# Designing a nanobody against an HTH LytTR-type domain

The target is an HTH LytTR-type domain-containing protein from Bacillota, possibly just one domain of it.

Target sequence: MKIHLDIDESYEETEITIKCKKLDEQILELQKYLKRNTSTIAVFKDQTEYYLDLHEVLFFETDLKEVIAHTRNDAYHTDYRLYELEDILPISYLRISKSAIVNTDKIFALTRSMSTCLIEFQDTIKHVYASRQYYKPLKLKLEERRTSYYE

Starting nanobody, numbered sequentially along the chain: QVQLVESGGGLVQAGGSLRLSCAASGRTFSEYNMGWFRQAPGKERDIVAAIYAVTGRIYYADSVKGRFTISRDNAKNTVYLQMNSLKPEDTAVYYCNALRVSPSTGKMYESWGQGTQVTVSS

Every structure and binding outcome here is computed, and none is measured.

Round 1. Binder Gly35, in CDR1, only grazes target Ile125. Mutating Gly35 to Gln makes predicted affinity fall sharply. No reliable pose emerges, perhaps because a long polar side chain has no room here. The starting design remains the parent sequence.

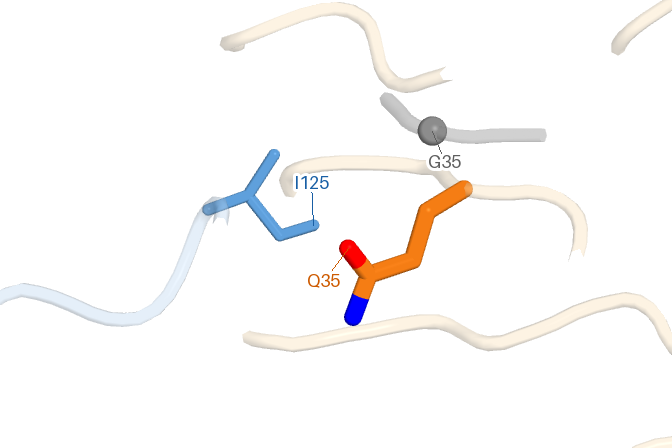
Gly35 to Gln near target Ile125, with the old side chain gray, the new one orange and target residues blue. Throughout, dashed lines are the polar contacts of just the one model drawn; the description keeps to bonds found in a majority of the models.

Round 2. The mutations are Met34 to Ser in CDR1 and Ala98 to Ile in CDR3, both at the margin of target Ile125. The pair comes out ahead in the prediction and is carried forward. Both new residues remain marginal, while the backbone of framework Arg45 gains a hydrogen bond to target Asn73. The benefit may be indirect, and neither mutation can be credited alone.

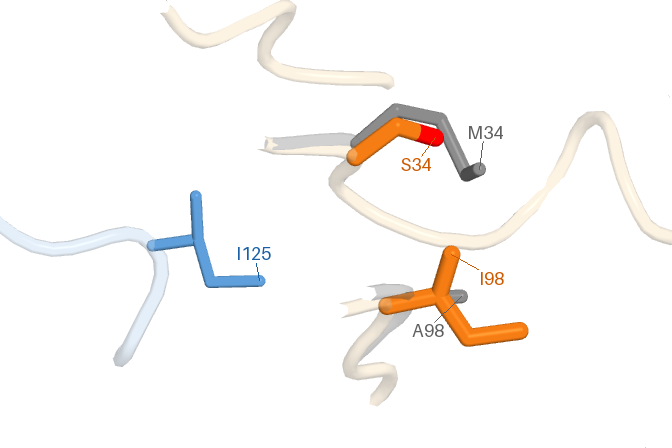
Met34 to Ser and Ala98 to Ile, with target Ile125.

Round 3. Thr55 to Asn changes a CDR2 residue that packs against target Thr111. The variant is predicted to bind much worse and is dropped. Asn55 makes no lasting contact, and binder Tyr52 stops packing on target Glu120. Threonine's branched shape and methyl group probably suit this strand surface better than an amide does.

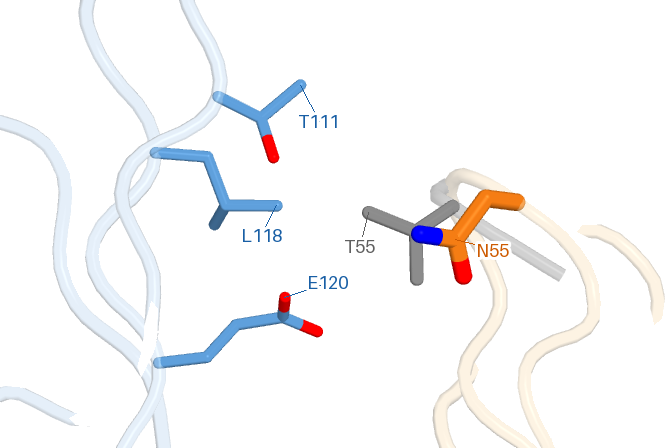
Thr55 to Asn, with target Thr111, Leu118 and Glu120.

Round 4. In CDR3, Leu99 rests on target Ile125 and Lys126. With Leu99 to Lys, the design comes out far behind in the prediction, so leucine stays. No dependable pose is found. A likely reason is that a positive charge now lies against a hydrophobic side chain and beside another lysine.

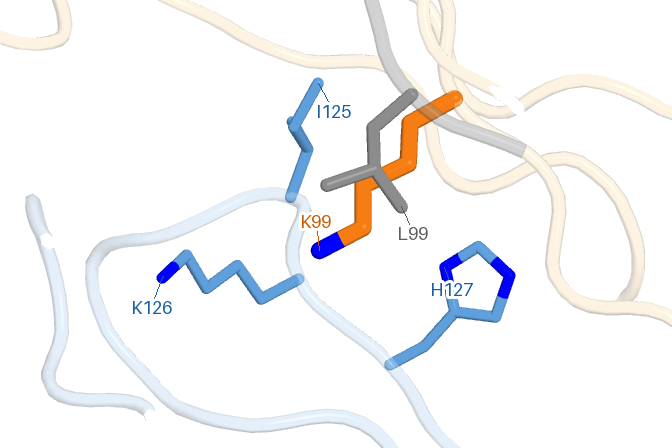
Leu99 to Lys, with target Ile125, Lys126 and His127.

Round 5. Tyr52 to Ser is paired with Leu99 to Gln. The CDR2 tyrosine packs on target Glu120 and Thr124 and hydrogen-bonds to the Thr124 backbone, while the leucine lies on target Ile125 and Lys126. Predicted affinity falls steeply, and the pair is discarded. The complex has no convincing pose. Losing either the aromatic ring or the nonpolar packing could be responsible.

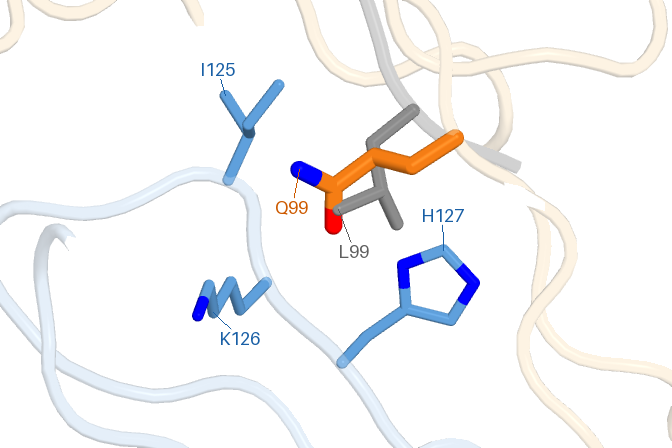
Leu99 to Gln, with target Ile125, Lys126 and His127.

Round 6. Leu99 to Val shortens the side chain lying on target Ile125 and Lys126. Predicted affinity rises, and this becomes the parent sequence. Val99 packs on target Ile125 and His127. Target Arg72 gains salt bridges with framework Glu44 and Asp46 and a hydrogen bond to the Arg45 backbone. Meanwhile, binder Tyr52 loses its packing on target Glu120 and Thr124, and binder Arg57 leaves target Phe108. A smaller hydrophobic residue may let the nanobody settle at a better angle.

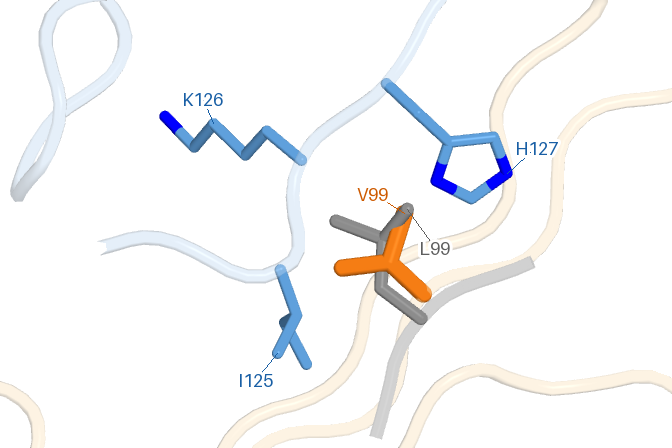
Leu99 to Val, with target Ile125, Lys126 and His127.

Round 7. CDR3 receives Val101 to Thr and Pro103 to Ser. Both old residues pack on target Tyr129, and the valine also on His127. This design is predicted to bind far worse and is not kept. The packing survives, and Thr101 adds hydrogen bonds to target Glu61 and the His127 backbone, but framework Arg45 and Asp46 lose their bonds to the target's Arg72–Asn73 loop. That loss, or a floppier CDR3 without proline, may outweigh the new bonds.

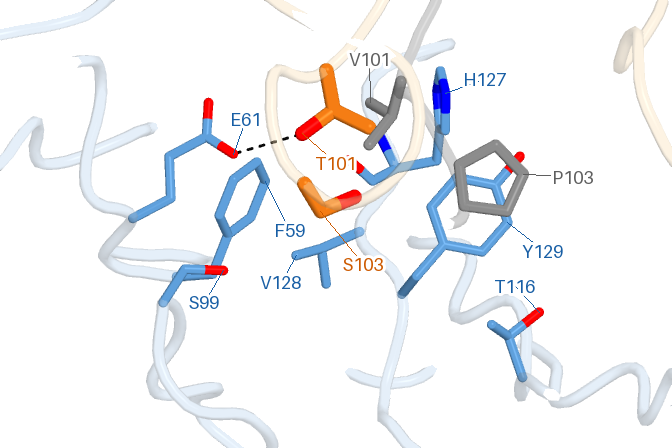
Val101 to Thr and Pro103 to Ser, with target residues including Glu61, His127 and Tyr129.

Round 8. Asn33 to Asp comes with Gly106 to Ala. Asn33, in CDR1, packs on target Ile125 and hydrogen-bonds to its backbone and to His127; Gly106, in CDR3, just brushes target Ser99. The pair lands far behind in the prediction, leaving the parent sequence unchanged. No reliable pose forms, and this round cannot separate the two effects.

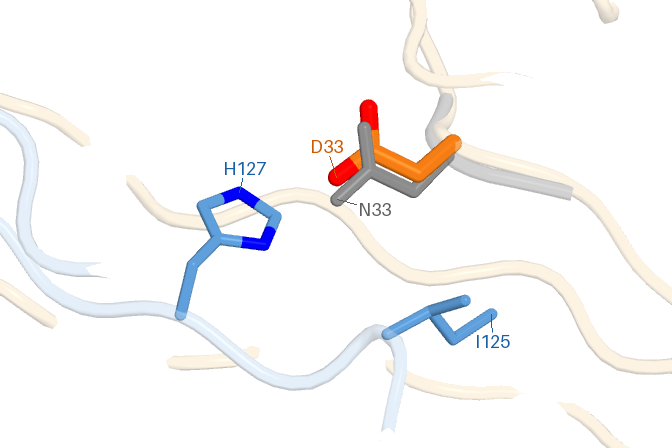
Asn33 to Asp laid onto the parent sequence's pose, with target Ile125 and His127.

Round 9. Asn33 to Asp now accompanies Tyr59 to Asn. The asparagine bonds to target Ile125 and His127, while the CDR2 tyrosine has only slight contact with target Asp123. Predicted affinity falls a long way, and both are dropped. The pose is again uncertain, which casts suspicion on the shared aspartate without isolating it.

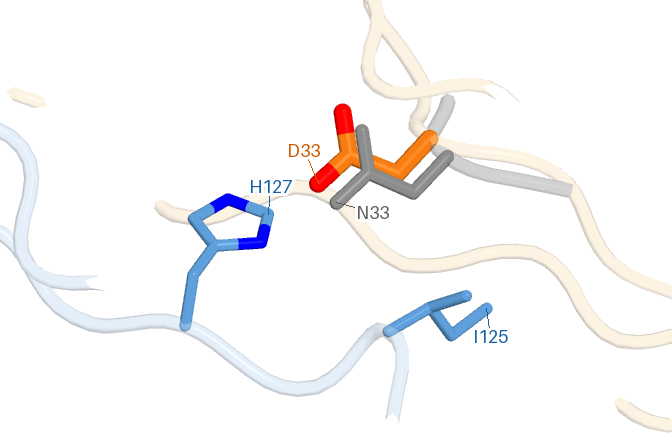
Asn33 to Asp, with target Ile125 and His127.

Round 10. Asn33 to His and Val101 to Ile enlarge two residues that meet target His127, the first also touching Ile125 and the second Tyr129. The variant is predicted to bind much worse and is set aside. It has no trustworthy pose. Crowding around target His127 is plausible, from either side.

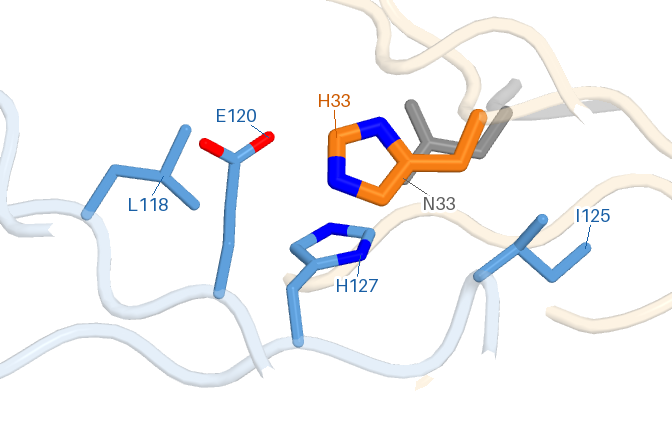
Asn33 to His, with target Leu118, Glu120, Ile125 and His127.

Round 11. Gly106 to Ala is tested alone, at the edge of target Ser99. It comes out far behind in the prediction, so glycine stays. Ala106 only skims target Glu61, Thr62 and Ser99. Binder Arg100 and Met108 gain contacts, but binder Asn33 loses its hydrogen bond to target His127, and Val101 comes off target Tyr129. The loop may need a backbone shape that glycine adopts most easily.

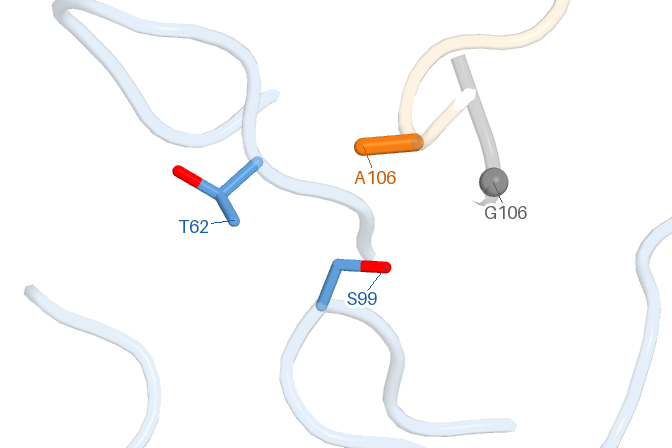
Gly106 to Ala, with target Thr62 and Ser99.

Round 12. Gly35 to Leu is combined with Glu110 to Tyr. The glycine is barely in reach of target Ile125, as the CDR3 glutamate is of target His70 and Lys126. Predicted affinity falls heavily, and neither is kept. No credible pose results. Leucine may be too bulky for position 35, though removing a negative charge near target Lys126 could also matter.

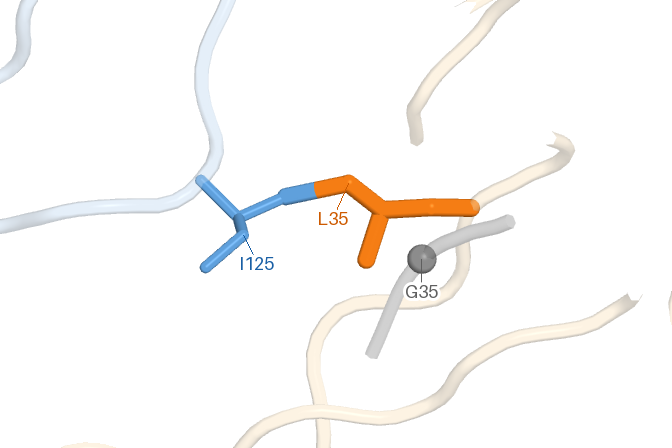
Gly35 to Leu, with target Ile125.

Round 13. Asn33 to Asp is made by itself, altering the amide that bonds to target His127 and the Ile125 backbone. The design is predicted to bind far worse and is discarded. Aspartate alone is thus enough to lose a reliable pose. It matches asparagine in size but brings a charge and lacks the amide's hydrogen-bond donor, which the target backbone probably needs.

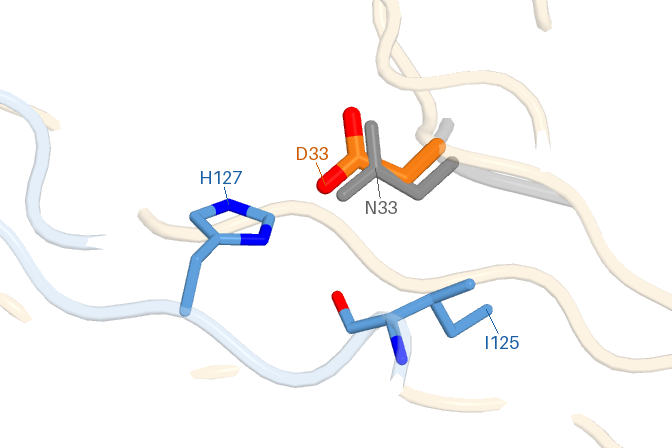
Asn33 to Asp, with target Ile125 and His127.

Round 14. Gly106 to Ser puts a hydroxyl where the binder only brushes target Ser99. This comes out behind in the prediction, though less so than alanine, and glycine is retained. Ser106 hydrogen-bonds to target Ser99, binder Arg57 regains target Phe108, and the Val101 backbone bonds to target His127. These gains do not explain a decline, but may partly offset the cost of replacing glycine.

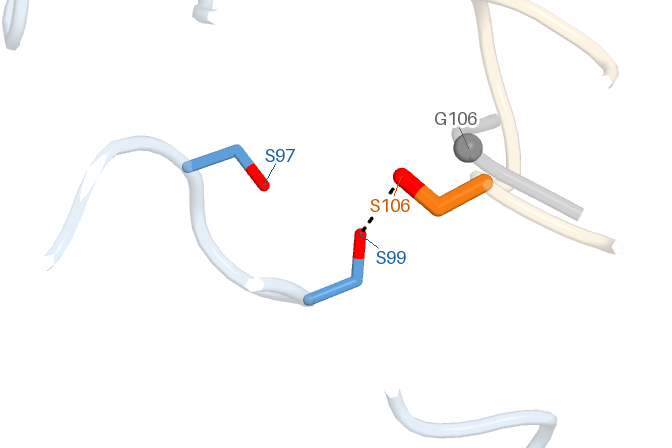
Gly106 to Ser, with target Ser97 and Ser99.

Round 15. Gly35 to Asn places a short amide at the fringe of target Ile125. Predicted affinity falls sharply, and the parent sequence stands. There is no dependable pose, as with glutamine and the leucine-containing pair, suggesting that space matters more here than polarity.

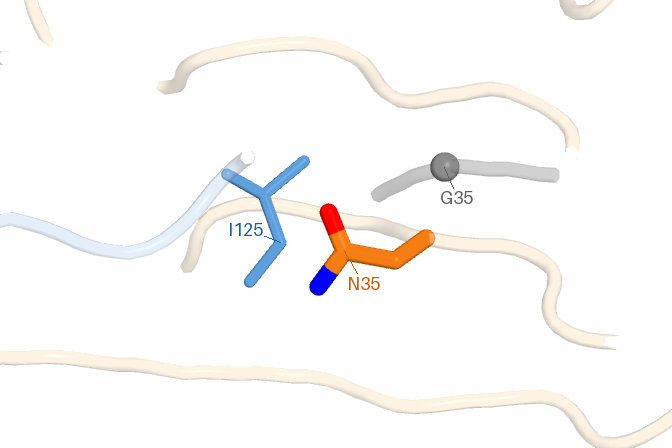
Gly35 to Asn, with target Ile125.

Round 16. The mutations are Thr55 to Val and Met108 to Gln. The threonine by now only skims target Thr111, Leu118 and Glu120, while the CDR3 methionine packs on target Phe59. Together they are predicted to bind better, and both enter the parent sequence. Val55 packs on target Thr111 and Glu120. Gln108 keeps target Phe59, adds packing on Glu61 and hydrogen-bonds to the His127 backbone. Either the nonpolar branch or the new amide could account for the gain.

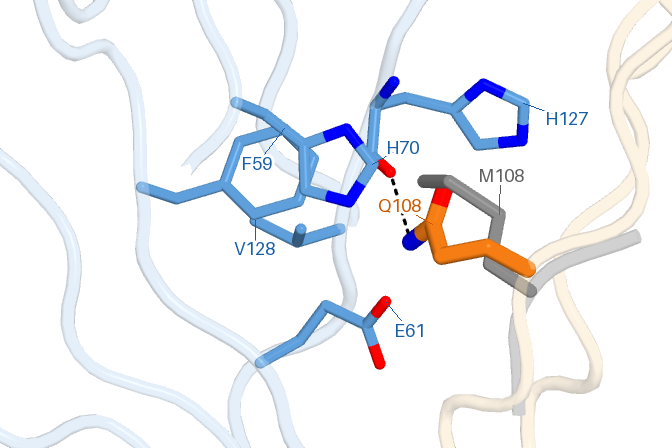
Met108 to Gln, with target Phe59, Glu61, His70, His127 and Val128.

Round 17. Ser34 to Lys changes a residue scarcely touching target Ile125, and Val55 to Ile enlarges one packed on target Thr111 and Glu120. Predicted affinity is essentially unchanged, so the parent sequence is retained. Lys34 stays peripheral, and Ile55 packs on target Thr111 but not Glu120. Both positions seem to have some latitude, unless the effects cancel.

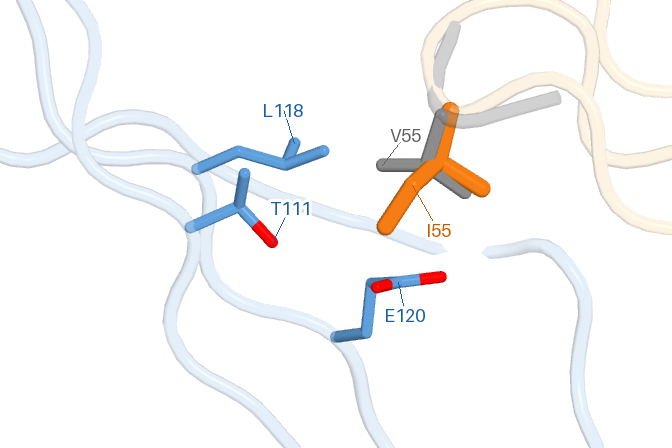
Val55 to Ile, with target Thr111, Leu118 and Glu120.

The best design comes from round 16 and carries Met34 to Ser, Thr55 to Val, Ala98 to Ile, Leu99 to Val and Met108 to Gln. It has a confidently modelled interface and is predicted to bind far better than the start.

Final sequence: QVQLVESGGGLVQAGGSLRLSCAASGRTFSEYNSGWFRQAPGKERDIVAAIYAVVGRIYYADSVKGRFTISRDNAKNTVYLQMNSLKPEDTAVYYCNIVRVSPSTGKQYESWGQGTQVTVSS

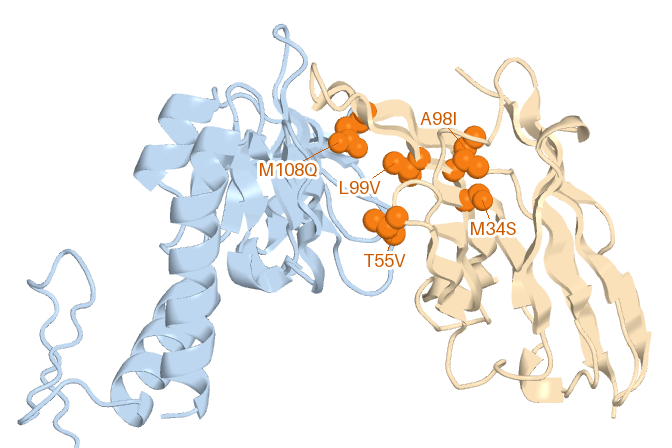
The whole final complex, with the target pale blue, the binder pale orange and side chains that differ from the start as orange spheres.

The predictions favor a binder built around the target's loop from Asp123 to His127. Target Ile125 is surrounded by binder Asn33, Phe37, Tyr52, Asn97 and Val99. Position 33 is best as a small neutral amide that bonds to target Ile125 and His127, and position 99 as a compact hydrophobic residue.

On the neighboring strands, the models favor a branched, largely nonpolar residue at binder position 55 against target Thr111, and retain Val101 and Pro103 against target Tyr129. Binder Gln108 combines packing on target Phe59 with a bond to the His127 backbone. Salt bridges complete the modelled interface: binder Glu44 and Asp46 with target Arg72, binder Arg57 with target Glu120, and binder Glu110 with target Lys126.

In the binder, the predictions argue against aspartate at 33, asparagine at 55, lysine at 99 and replacing the glycines at 35 and 106. Those glycines hardly touch the target, yet every replacement tried gives a design predicted to bind worse, even one that adds hydrogen bonds.